The starting design is an 88-residue minibinder with three helices, and it lies against a bacterial tRNA-binding protein mainly along its second helix. All structures and binding effects described here are computed predictions rather than measurements.

Target sequence: MAAQAPDPASPTPPPIAPVITIEDFARVSVRVGTVVDAQPFPEARKPAIRLWVDFGPPLGVRQSSAQLTVHYTPDRLIGRQVLAVVNLPPRRVAGFESQVLVLGLPDGNGDVVLLRPDFLVPNGGAMY

Starting binder sequence: MRRMNREGLSRSEQVRELRELAEEYEEIVEERLEEVESKEKTQRNRLIIQDLDDGLSELAYIKRELKKPDADVDELIDSYNAVVDNLN

Predicted structure:
């Protein structure tokens, strides 16, 4: 299957990762949740925001650190739905346990724009 | 990079060794970060950069907490070892 040529009006996108199976894709659990709290994270090496995201039962509220300060402030994040990978090992970031990976896309300057569902959906819904 | 073993060390020796290990690993991780940042911005490389940045944030945190008289040295050793396990 040949790679599609990039749009001439856009920067060249990065190369596609090697081919996977549907079973590989299914091992990554992506869920929708609602930001229920957000706080500045000045201790982080790069500008970041600490998020608490409600994924509904059984996951409940999980926390994450994400580099979102260019387009977002904590108060504007509360109530927003986001997508996150929920089955990665947690990691510590400047004393904060980051439990899920909130997903985004780089804009034209490489700054993060969040993913969200087009319409509101129940928290905990699985991406397919 | 080496995990830290606290066996046989006094509290002051643990603080000194952990500080030295965190400083050494910071240098290694900074070198790795510079290397990956020079590469094409694939999805994989962006995720690695994020992991390395997070690890540097934790190593800096460990060093700051070790300066406090009430530092929980056991917890900080565990955090250092978790960074090593994650970034090996």
């Amino acid at each position: 299957m040949a790679a599609q040529a990039p749009d001439p009006a856009s920067p060249t996108p990065p190369p596609i990762a090697p081919v996977i199976t549907i079973e590989d894709f299914a091992r990554v659990s992506v869920r929708v949740g609602t930001v229920v709290d957000a706080q500045p994270f000045p201790e982080a090496r790069k500008p970041a925001i600490r998020l608490w995201v409600d994924f509904g039962p059984p996951l409940g509220v999980r926390q994450s650190s994400a580099q979102l300060t260019v387009h977002y402030t904590p108060d504007r994040l509360i109530g927003r739905q986001v997508l996150a990978v929920v089955n990665l090992p947690p990691r510590r970031v400047a004393g904060f346990e980051s439990q899920v990976l909130v997903l985004g896309l780089p804009d034209g300057n490489g700054d993060v724009v969040l993913l969200r569902p087009d319409f509101l959906v129940p928290n905990g819904g699985a991406m397919y | 990079m080496r995990r830290m073993n606290r066996e046989g060390l006094s509290r002051s020796e643990q603080v000194r060794e952990l500080r030295e290990l965190a400083e050494e690993y910071e240098e290694i991780v900074e070198e790795r970060l510079e290397e990956v940042e020079s590469k094409e911005k694939t999805q994989r490389n962006r995720l690695i950069i994020q992991d390395l940045d997070d690890g540097l944030s934790e190593l800096a945190y460990i060093k700051r907490e070790l300066k406090k008289p009430d530092a929980d040295v056991d917890e900080l050793i565990d955090s250092y070892n978790a960074v090593v396990d994650n970034l090996n």

Helix 2 offers acidic side chains to a basic surface: binder Asp51 pairs with target Arg91, binder Asp53 with target Arg45 and Lys46, and binder Glu58 with target Arg92. The preceding loop rests on target Pro15, and Ser79 in binder helix 3 hydrogen-bonds to target Arg92. Each candidate is made from the best design so far, the incumbent, and compared with it. Residues below belong to the binder unless marked as the target's.

The first candidate changes Asp54 to Met and Glu58 to Ile. Asp54 lies against target Val93, while Glu58 pairs with target Arg92 and hydrogen-bonds to the backbone of target Ala94 and Gly95. With these edits, the binder likely ranks far below the incumbent. No reliable pose emerges. Losing Glu58's polar bonds is a plausible cause, though the two edits cannot be separated.

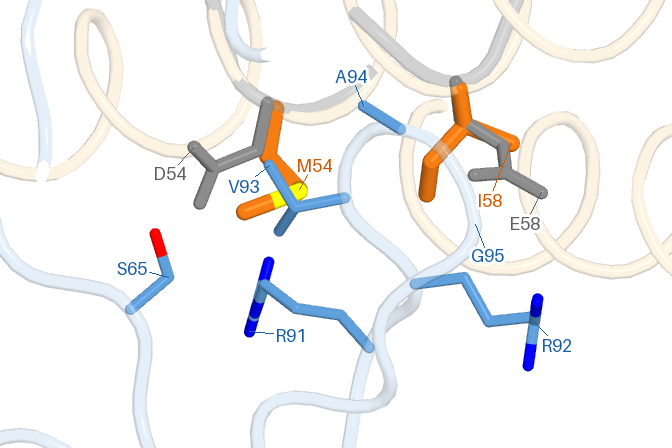
Asp54 to Met and Glu58 to Ile, overlaid on the earlier pose near target Arg91 to Gly95, with old side chains gray, new ones orange and target residues blue. Each close-up shows one of several predicted models, with close polar atoms joined by dashes; some don't hold up in repeat predictions, and the text doesn't count them.

Next comes Tyr61 to Phe, at a ring that covers target Ala94 and Gly95. The predicted verdict is neutral for binding, so Tyr stays. Phe covers the same residues, suggesting that the hydroxyl adds little.

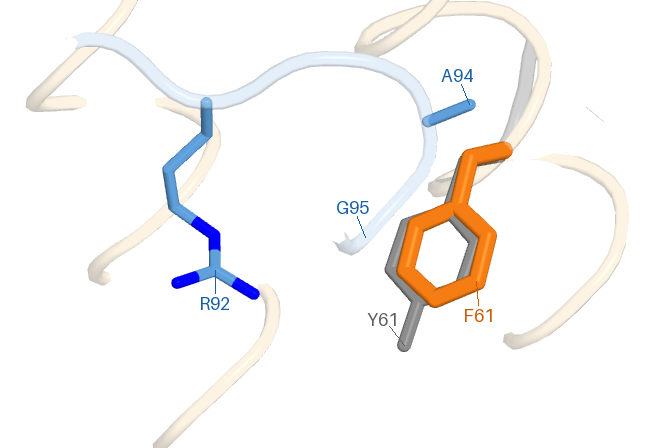
Tyr61 to Phe beside target Ala94 and Gly95.

Lys41 to Ser is paired with Ser57 to Gln. Lys41 grazes target Pro14; Ser57 bonds to the backbone of target Arg45 and touches target Ala94. This variant is computed to reduce affinity. Gln57 keeps the bond and leans on target Arg45 and Val93, but Glu40 and Thr42 leave target Pro15 as Gln43 and Arg46 meet target Pro14. The longer side chain may shift how the binder sits.

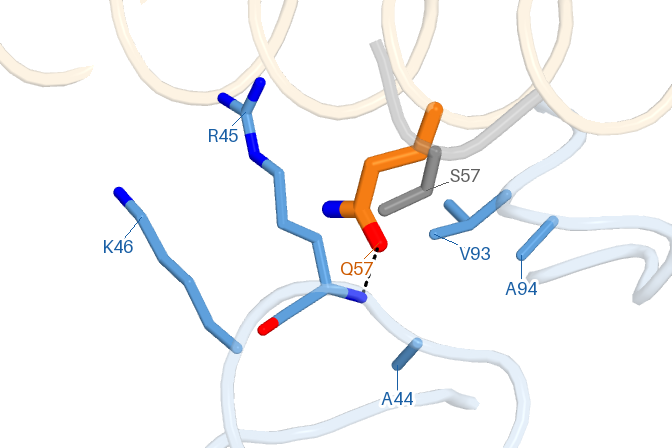
Ser57 to Gln near target Arg45, Val93 and Ala94.

Another candidate combines Gln50 to Lys with Ser79 to Gly. Gln50 just reaches target Leu101, and Ser79 bonds to target Arg92. In the prediction the pair seems to help, and both edits are carried forward. Lys50 lies along target Leu101 and bonds to the backbone of target Ser65. Gly79 gives up its bond, but Glu75 now pairs with target Arg92 and Asn86 engages target Arg91. Either lysine's reach or a closer fit of helix 3 could be responsible.

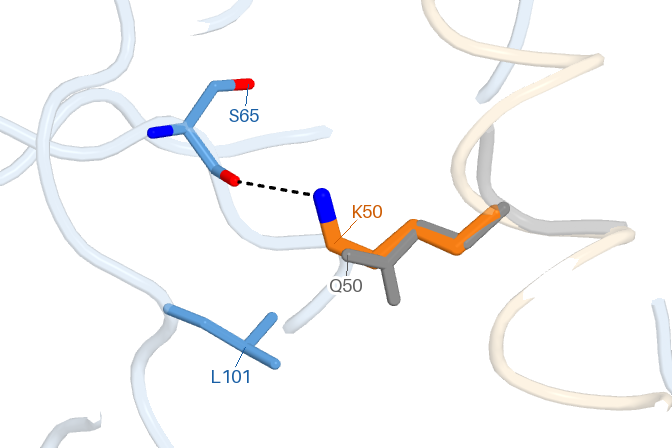
Gln50 to Lys with target Ser65 and Leu101.

Glu75 to Phe then replaces that new salt bridge partner of target Arg92. Predicted affinity rises, and Phe75 joins the incumbent. It packs against target Arg92 and Gly95, with a backbone hydrogen bond to the arginine. A ring probably suits the flat surfaces of arginine and glycine, especially as Glu58 already supplies a countercharge.

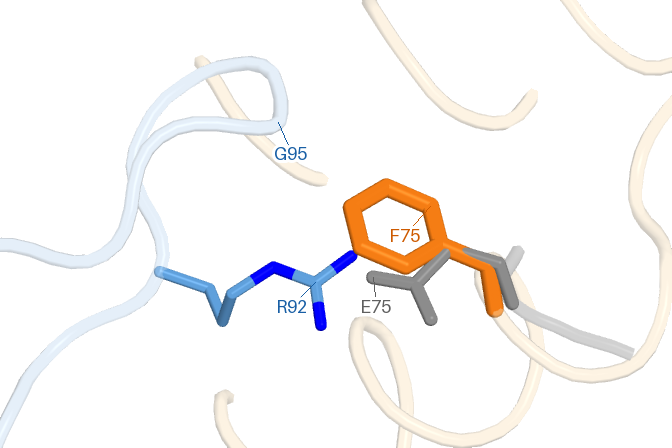
Glu75 to Phe with target Arg92 and Gly95.

Thr42 to His and Asp51 to Val alter a loop contact with target Pro15 and the salt bridge to target Arg91. The candidate is expected to rank below the incumbent. His42 moves to target Thr12. Val51 touches target Arg91 without balancing its charge, and Lys50 now sits near that arginine. Both repulsion and the displaced loop may contribute.

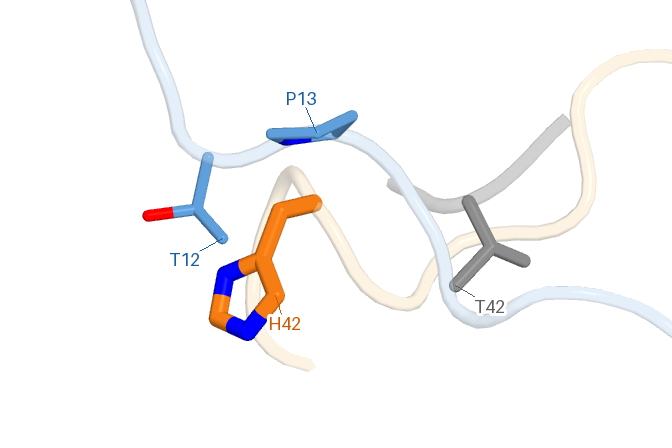
Thr42 to His near target Thr12 and Pro13, with the old binder overlaid on the new pose.

The next edits are Leu47 to Glu, Ser57 to Glu and Asn86 to Gln. Leu47 brushes target Leu101, Ser57 bonds to the backbone of target Arg45, and Asn86 bonds to target Arg91. The computed verdict is strongly destabilizing for binding. Glu57 gains contacts around target Arg45, but Glu47 has no stable partner, Gln86 scarcely reaches target Arg91, and the loop leaves target Pro15. As with Gln57, a longer residue here may win local contacts at the expense of distant ones.

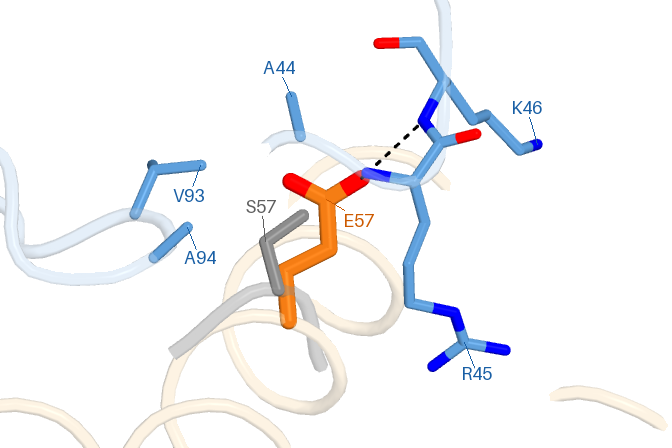
Ser57 to Glu among target Ala44, Arg45, Lys46 and Val93.

Glu40 to Asp, Arg46 to Tyr and Asp54 to Pro change residues resting on target Pro15, Pro106 and Val93, respectively. The variant is predicted to reduce affinity greatly. Asp40 and Tyr46 lose their hold, while Pro54 still touches target Val93. Proline lacks the amide hydrogen a helix needs, so it may also distort helix 2.

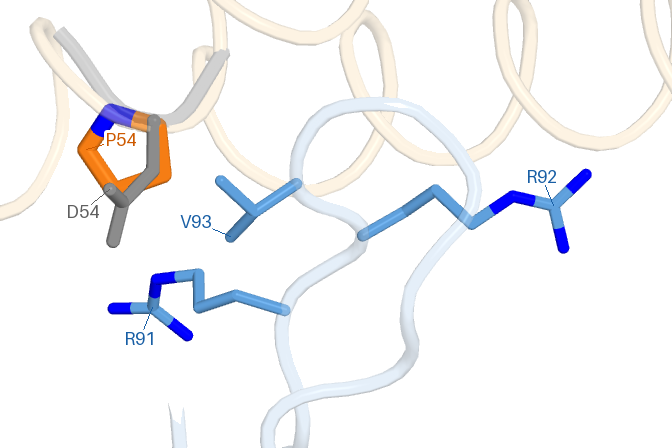
Asp54 to Pro beside target Arg91, Arg92 and Val93.

Glu17 to Ile changes a helix 1 residue with no lasting target contact. In the model it seems to do nothing, and it is not kept. Ile17 also stays clear of the target, which probably explains the indifference.

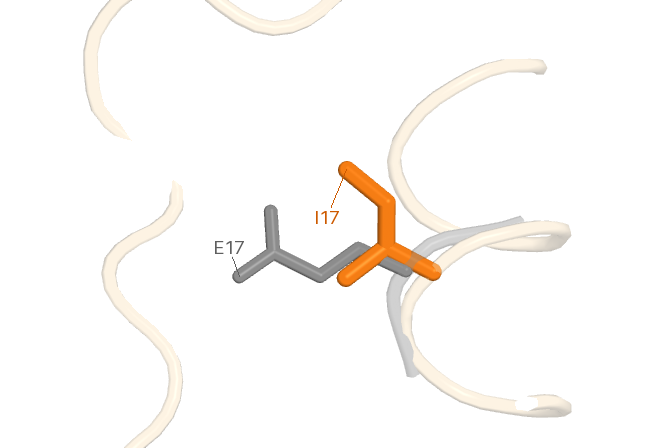
Glu17 to Ile, with no target residue near enough to draw.

Asp51 to Glu and Asn86 to Gln each lengthen a partner of target Arg91 by one methylene group. Modelled affinity falls. Glu51 touches the arginine without a salt bridge, and Gln86 nearly loses contact, although Asp54 picks up the pairing. Side-chain length appears to matter here even when the functional groups are preserved.

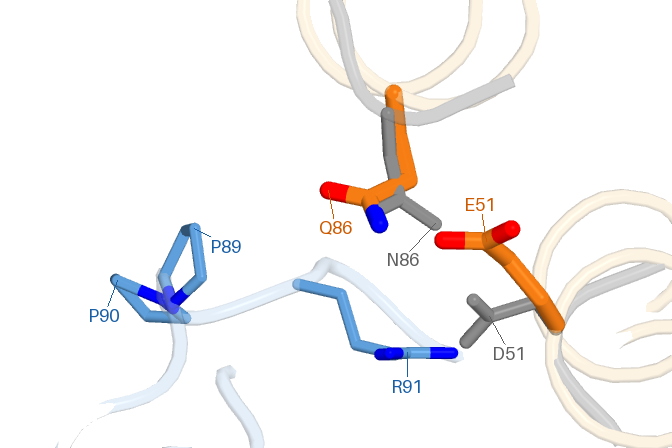
Asp51 to Glu and Asn86 to Gln around target Pro89, Pro90 and Arg91.

Leu33 to Val, Glu40 to Gln and Glu58 to Thr come together. Leu33 skims target Arg45, Glu40 rests on target Pro15, and Glu58 holds target Arg92 and the nearby backbone. The binder is predicted to rank far below the incumbent. Val33 loses contact, while Gln40 retains it. Thr58 makes backbone bonds but no salt bridge, and Phe75 and Ala82 lose interactions with target Arg92. A looser hold on that arginine is the likely cost.

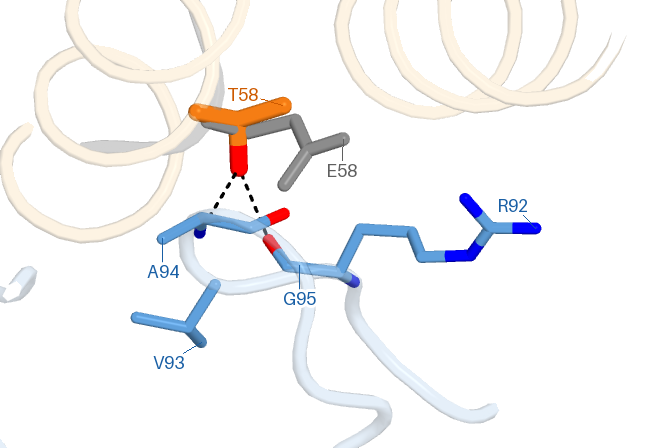
Glu58 to Thr beside target Arg92 to Gly95.

Lys50 to Pro and Phe75 to Gln replace the side chains lying on target Leu101 and on target Arg92 and Gly95. The predicted verdict is strongly destabilizing for binding. Pro50 only grazes target Arg91, and Gln75 only grazes target Arg92. Lost packing and a proline within helix 2 could each account for this.

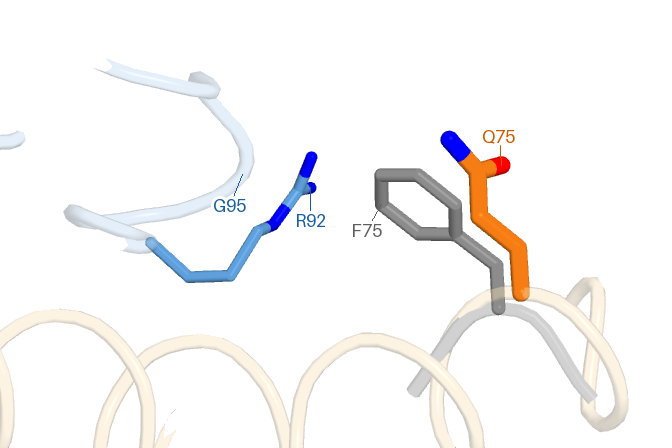
Phe75 to Gln with target Arg92 and Gly95.

Glu58 to Tyr is a single edit at the acid that binds target Arg92, Ala94 and Gly95. It is computed to reduce affinity sharply. The complex has no dependable pose. This isolates the importance of position 58, where a bulky neutral ring presumably cannot reproduce the carboxylate's charge and hydrogen bonds.

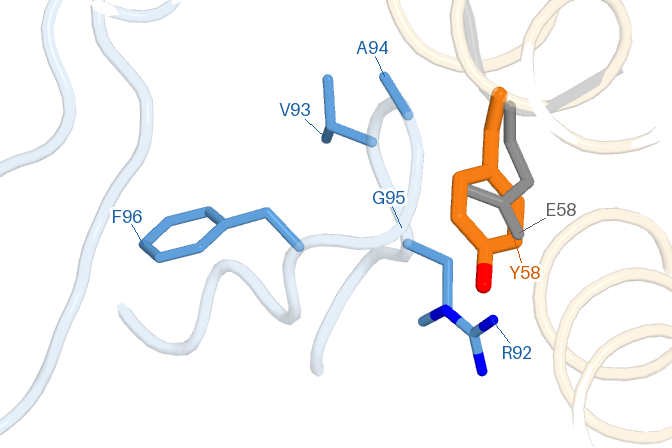
Glu58 to Tyr, overlaid on the earlier pose near target Arg92 to Phe96.

Now consider Glu27 to Ala, Glu40 to Gln and Ala82 to Asn. Glu27 has no regular target partner, Glu40 lies on target Pro15, and Ala82 touches target Arg92. The combination seems to help predicted binding, and all three edits enter the incumbent. Ala27 remains out of contact and Gln40 only skims the target, while Thr42 adds target Pro14. Asn82 bonds to the backbone of target Pro90 and Arg92 and packs against target Arg91 and Arg92; Asn86 also bonds to that proline's backbone. Asn82's amide is the most plausible contributor, but no candidate tests it alone.

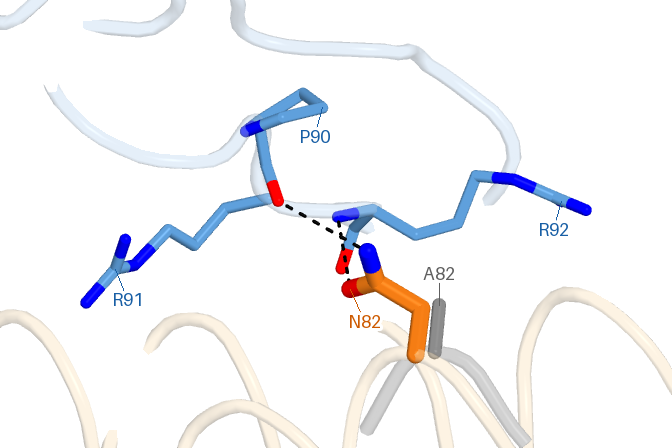
Ala82 to Asn with target Pro90, Arg91 and Arg92.

Thr42 to Trp enlarges the loop residue seated on target Pro14 and Pro15. Expected affinity falls steeply. Trp42 lies on target Thr12 instead, as His42 did, suggesting that large rings do not fit threonine's place beside the prolines.

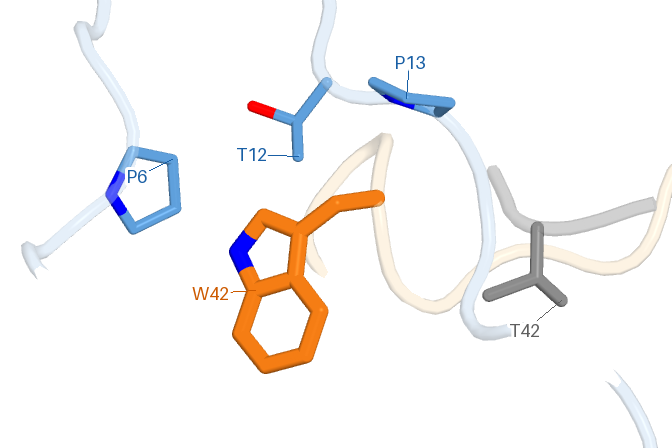
Thr42 to Trp near target Pro6, Thr12 and Pro13, with the old binder overlaid on the new pose.

Leu47 to Phe and Phe75 to Tyr modify a glancing contact with target Leu101 and the ring over target Arg92 and Gly95. The candidate likely ranks below the incumbent. Phe47 remains marginal. Tyr75 adds hydrogen bonds to target Arg92 and Gly95 but no longer packs on the glycine, and contacts with target Lys46, Pro14 and Pro106 are lost elsewhere. The new bonds apparently do not repay those losses.

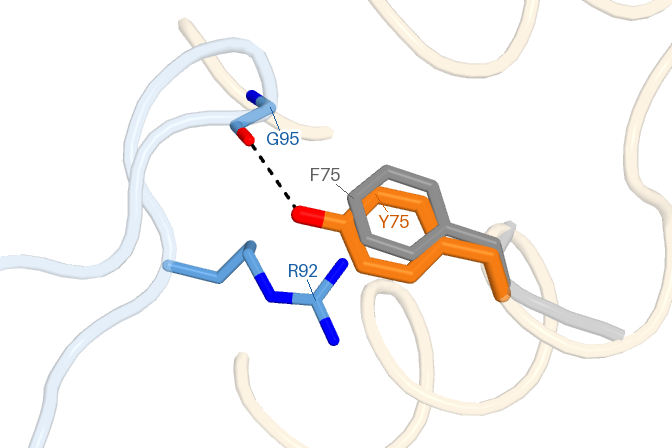
Phe75 to Tyr with target Arg92 and Gly95.

Lys41 to Glu accompanies Glu58 to Phe. Lys41 lightly touches target Pro14, and Glu58 bridges target Arg92 and the adjacent backbone. The modelled verdict is strongly destabilizing for binding. No pose can be trusted, echoing Tyr58 and pointing again to the missing carboxylate.

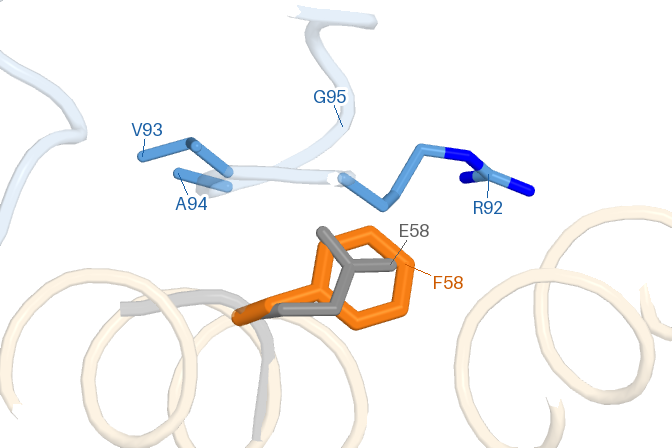
Glu58 to Phe, overlaid on the earlier pose near target Arg92 to Gly95.

Leu33 to Thr, Ser38 to His and Glu58 to His form another candidate. Leu33 brushes target Arg45, Ser38 has no consistent contact, and Glu58 engages target Arg92, Ala94 and Gly95. The variant is predicted to reduce affinity greatly, and its placement is uncertain. Histidine can form hydrogen bonds but carries no negative charge, so polarity alone seems insufficient at position 58.

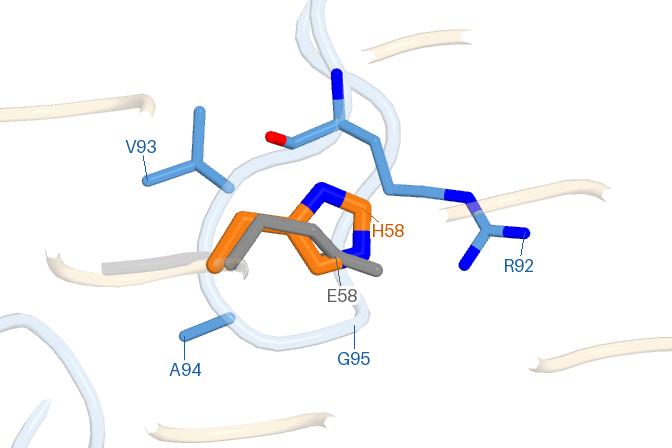
Glu58 to His, overlaid on the earlier pose near target Arg92 to Gly95.

Leu33 to Tyr, Leu56 to Glu and Asn86 to Val involve all three helices. Leu33 grazes target Arg45, Leu56 lies against it, and Asn86 bonds to target Pro90 and Arg91. Together the edits seem to do nothing to predicted binding, so the incumbent stays. Tyr33 bonds to target Lys46 and Glu56 pairs with target Arg45, but Glu37 and Asp53 lose their respective salt bridges to those residues, and Val86 keeps only packing. The gains and losses may cancel.

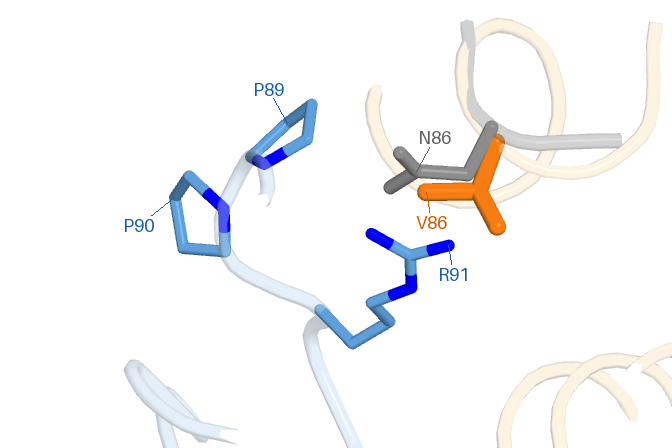
Asn86 to Val beside target Pro89, Pro90 and Arg91.

The best design overall carries Glu27 to Ala, Glu40 to Gln, Gln50 to Lys, Glu75 to Phe, Ser79 to Gly and Ala82 to Asn. It is predicted to bind far better than the starting design, with a confidently modelled interface.

Final binder sequence: MRRMNREGLSRSEQVRELRELAEEYEAIVEERLEEVESKQKTQRNRLIIKDLDDGLSELAYIKRELKKPDADVDFLIDGYNNVVDNLN

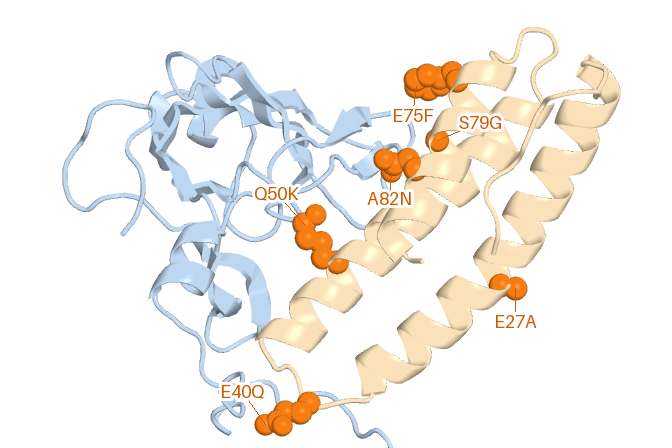
The whole final complex, with the target pale blue, the binder pale orange and side chains that differ from the start as orange spheres.

The predictions favor a binder that surrounds the target's stretch from Pro90 to Gly95. Glu58 is central, pairing with target Arg92 while bonding to the backbone, and every candidate that replaces it fares far worse. Around it, the favored side chains are Phe at 75, an aromatic ring at 61, a short acid at 51 and a short amide at 82. Asn86 also fits, although Val is tolerated alongside other edits. Lys50 reaches target Ser65 and Leu101, while Asp53 and a small Ser57 serve target Arg45 and Lys46, and a compact Thr42 sits on target Pro14 and Pro15. The preferences at 50, 51, 57, 82 and 86, like that for Gly79, rest on combined edits and are less certain.

The predictions disfavor large rings at 42, and they disfavor the candidates that put proline in helix 2 or lengthen the side chains at 51, 57 or 86. An added hydrogen bond or salt bridge appears worth having chiefly when the rest of the interface stays seated.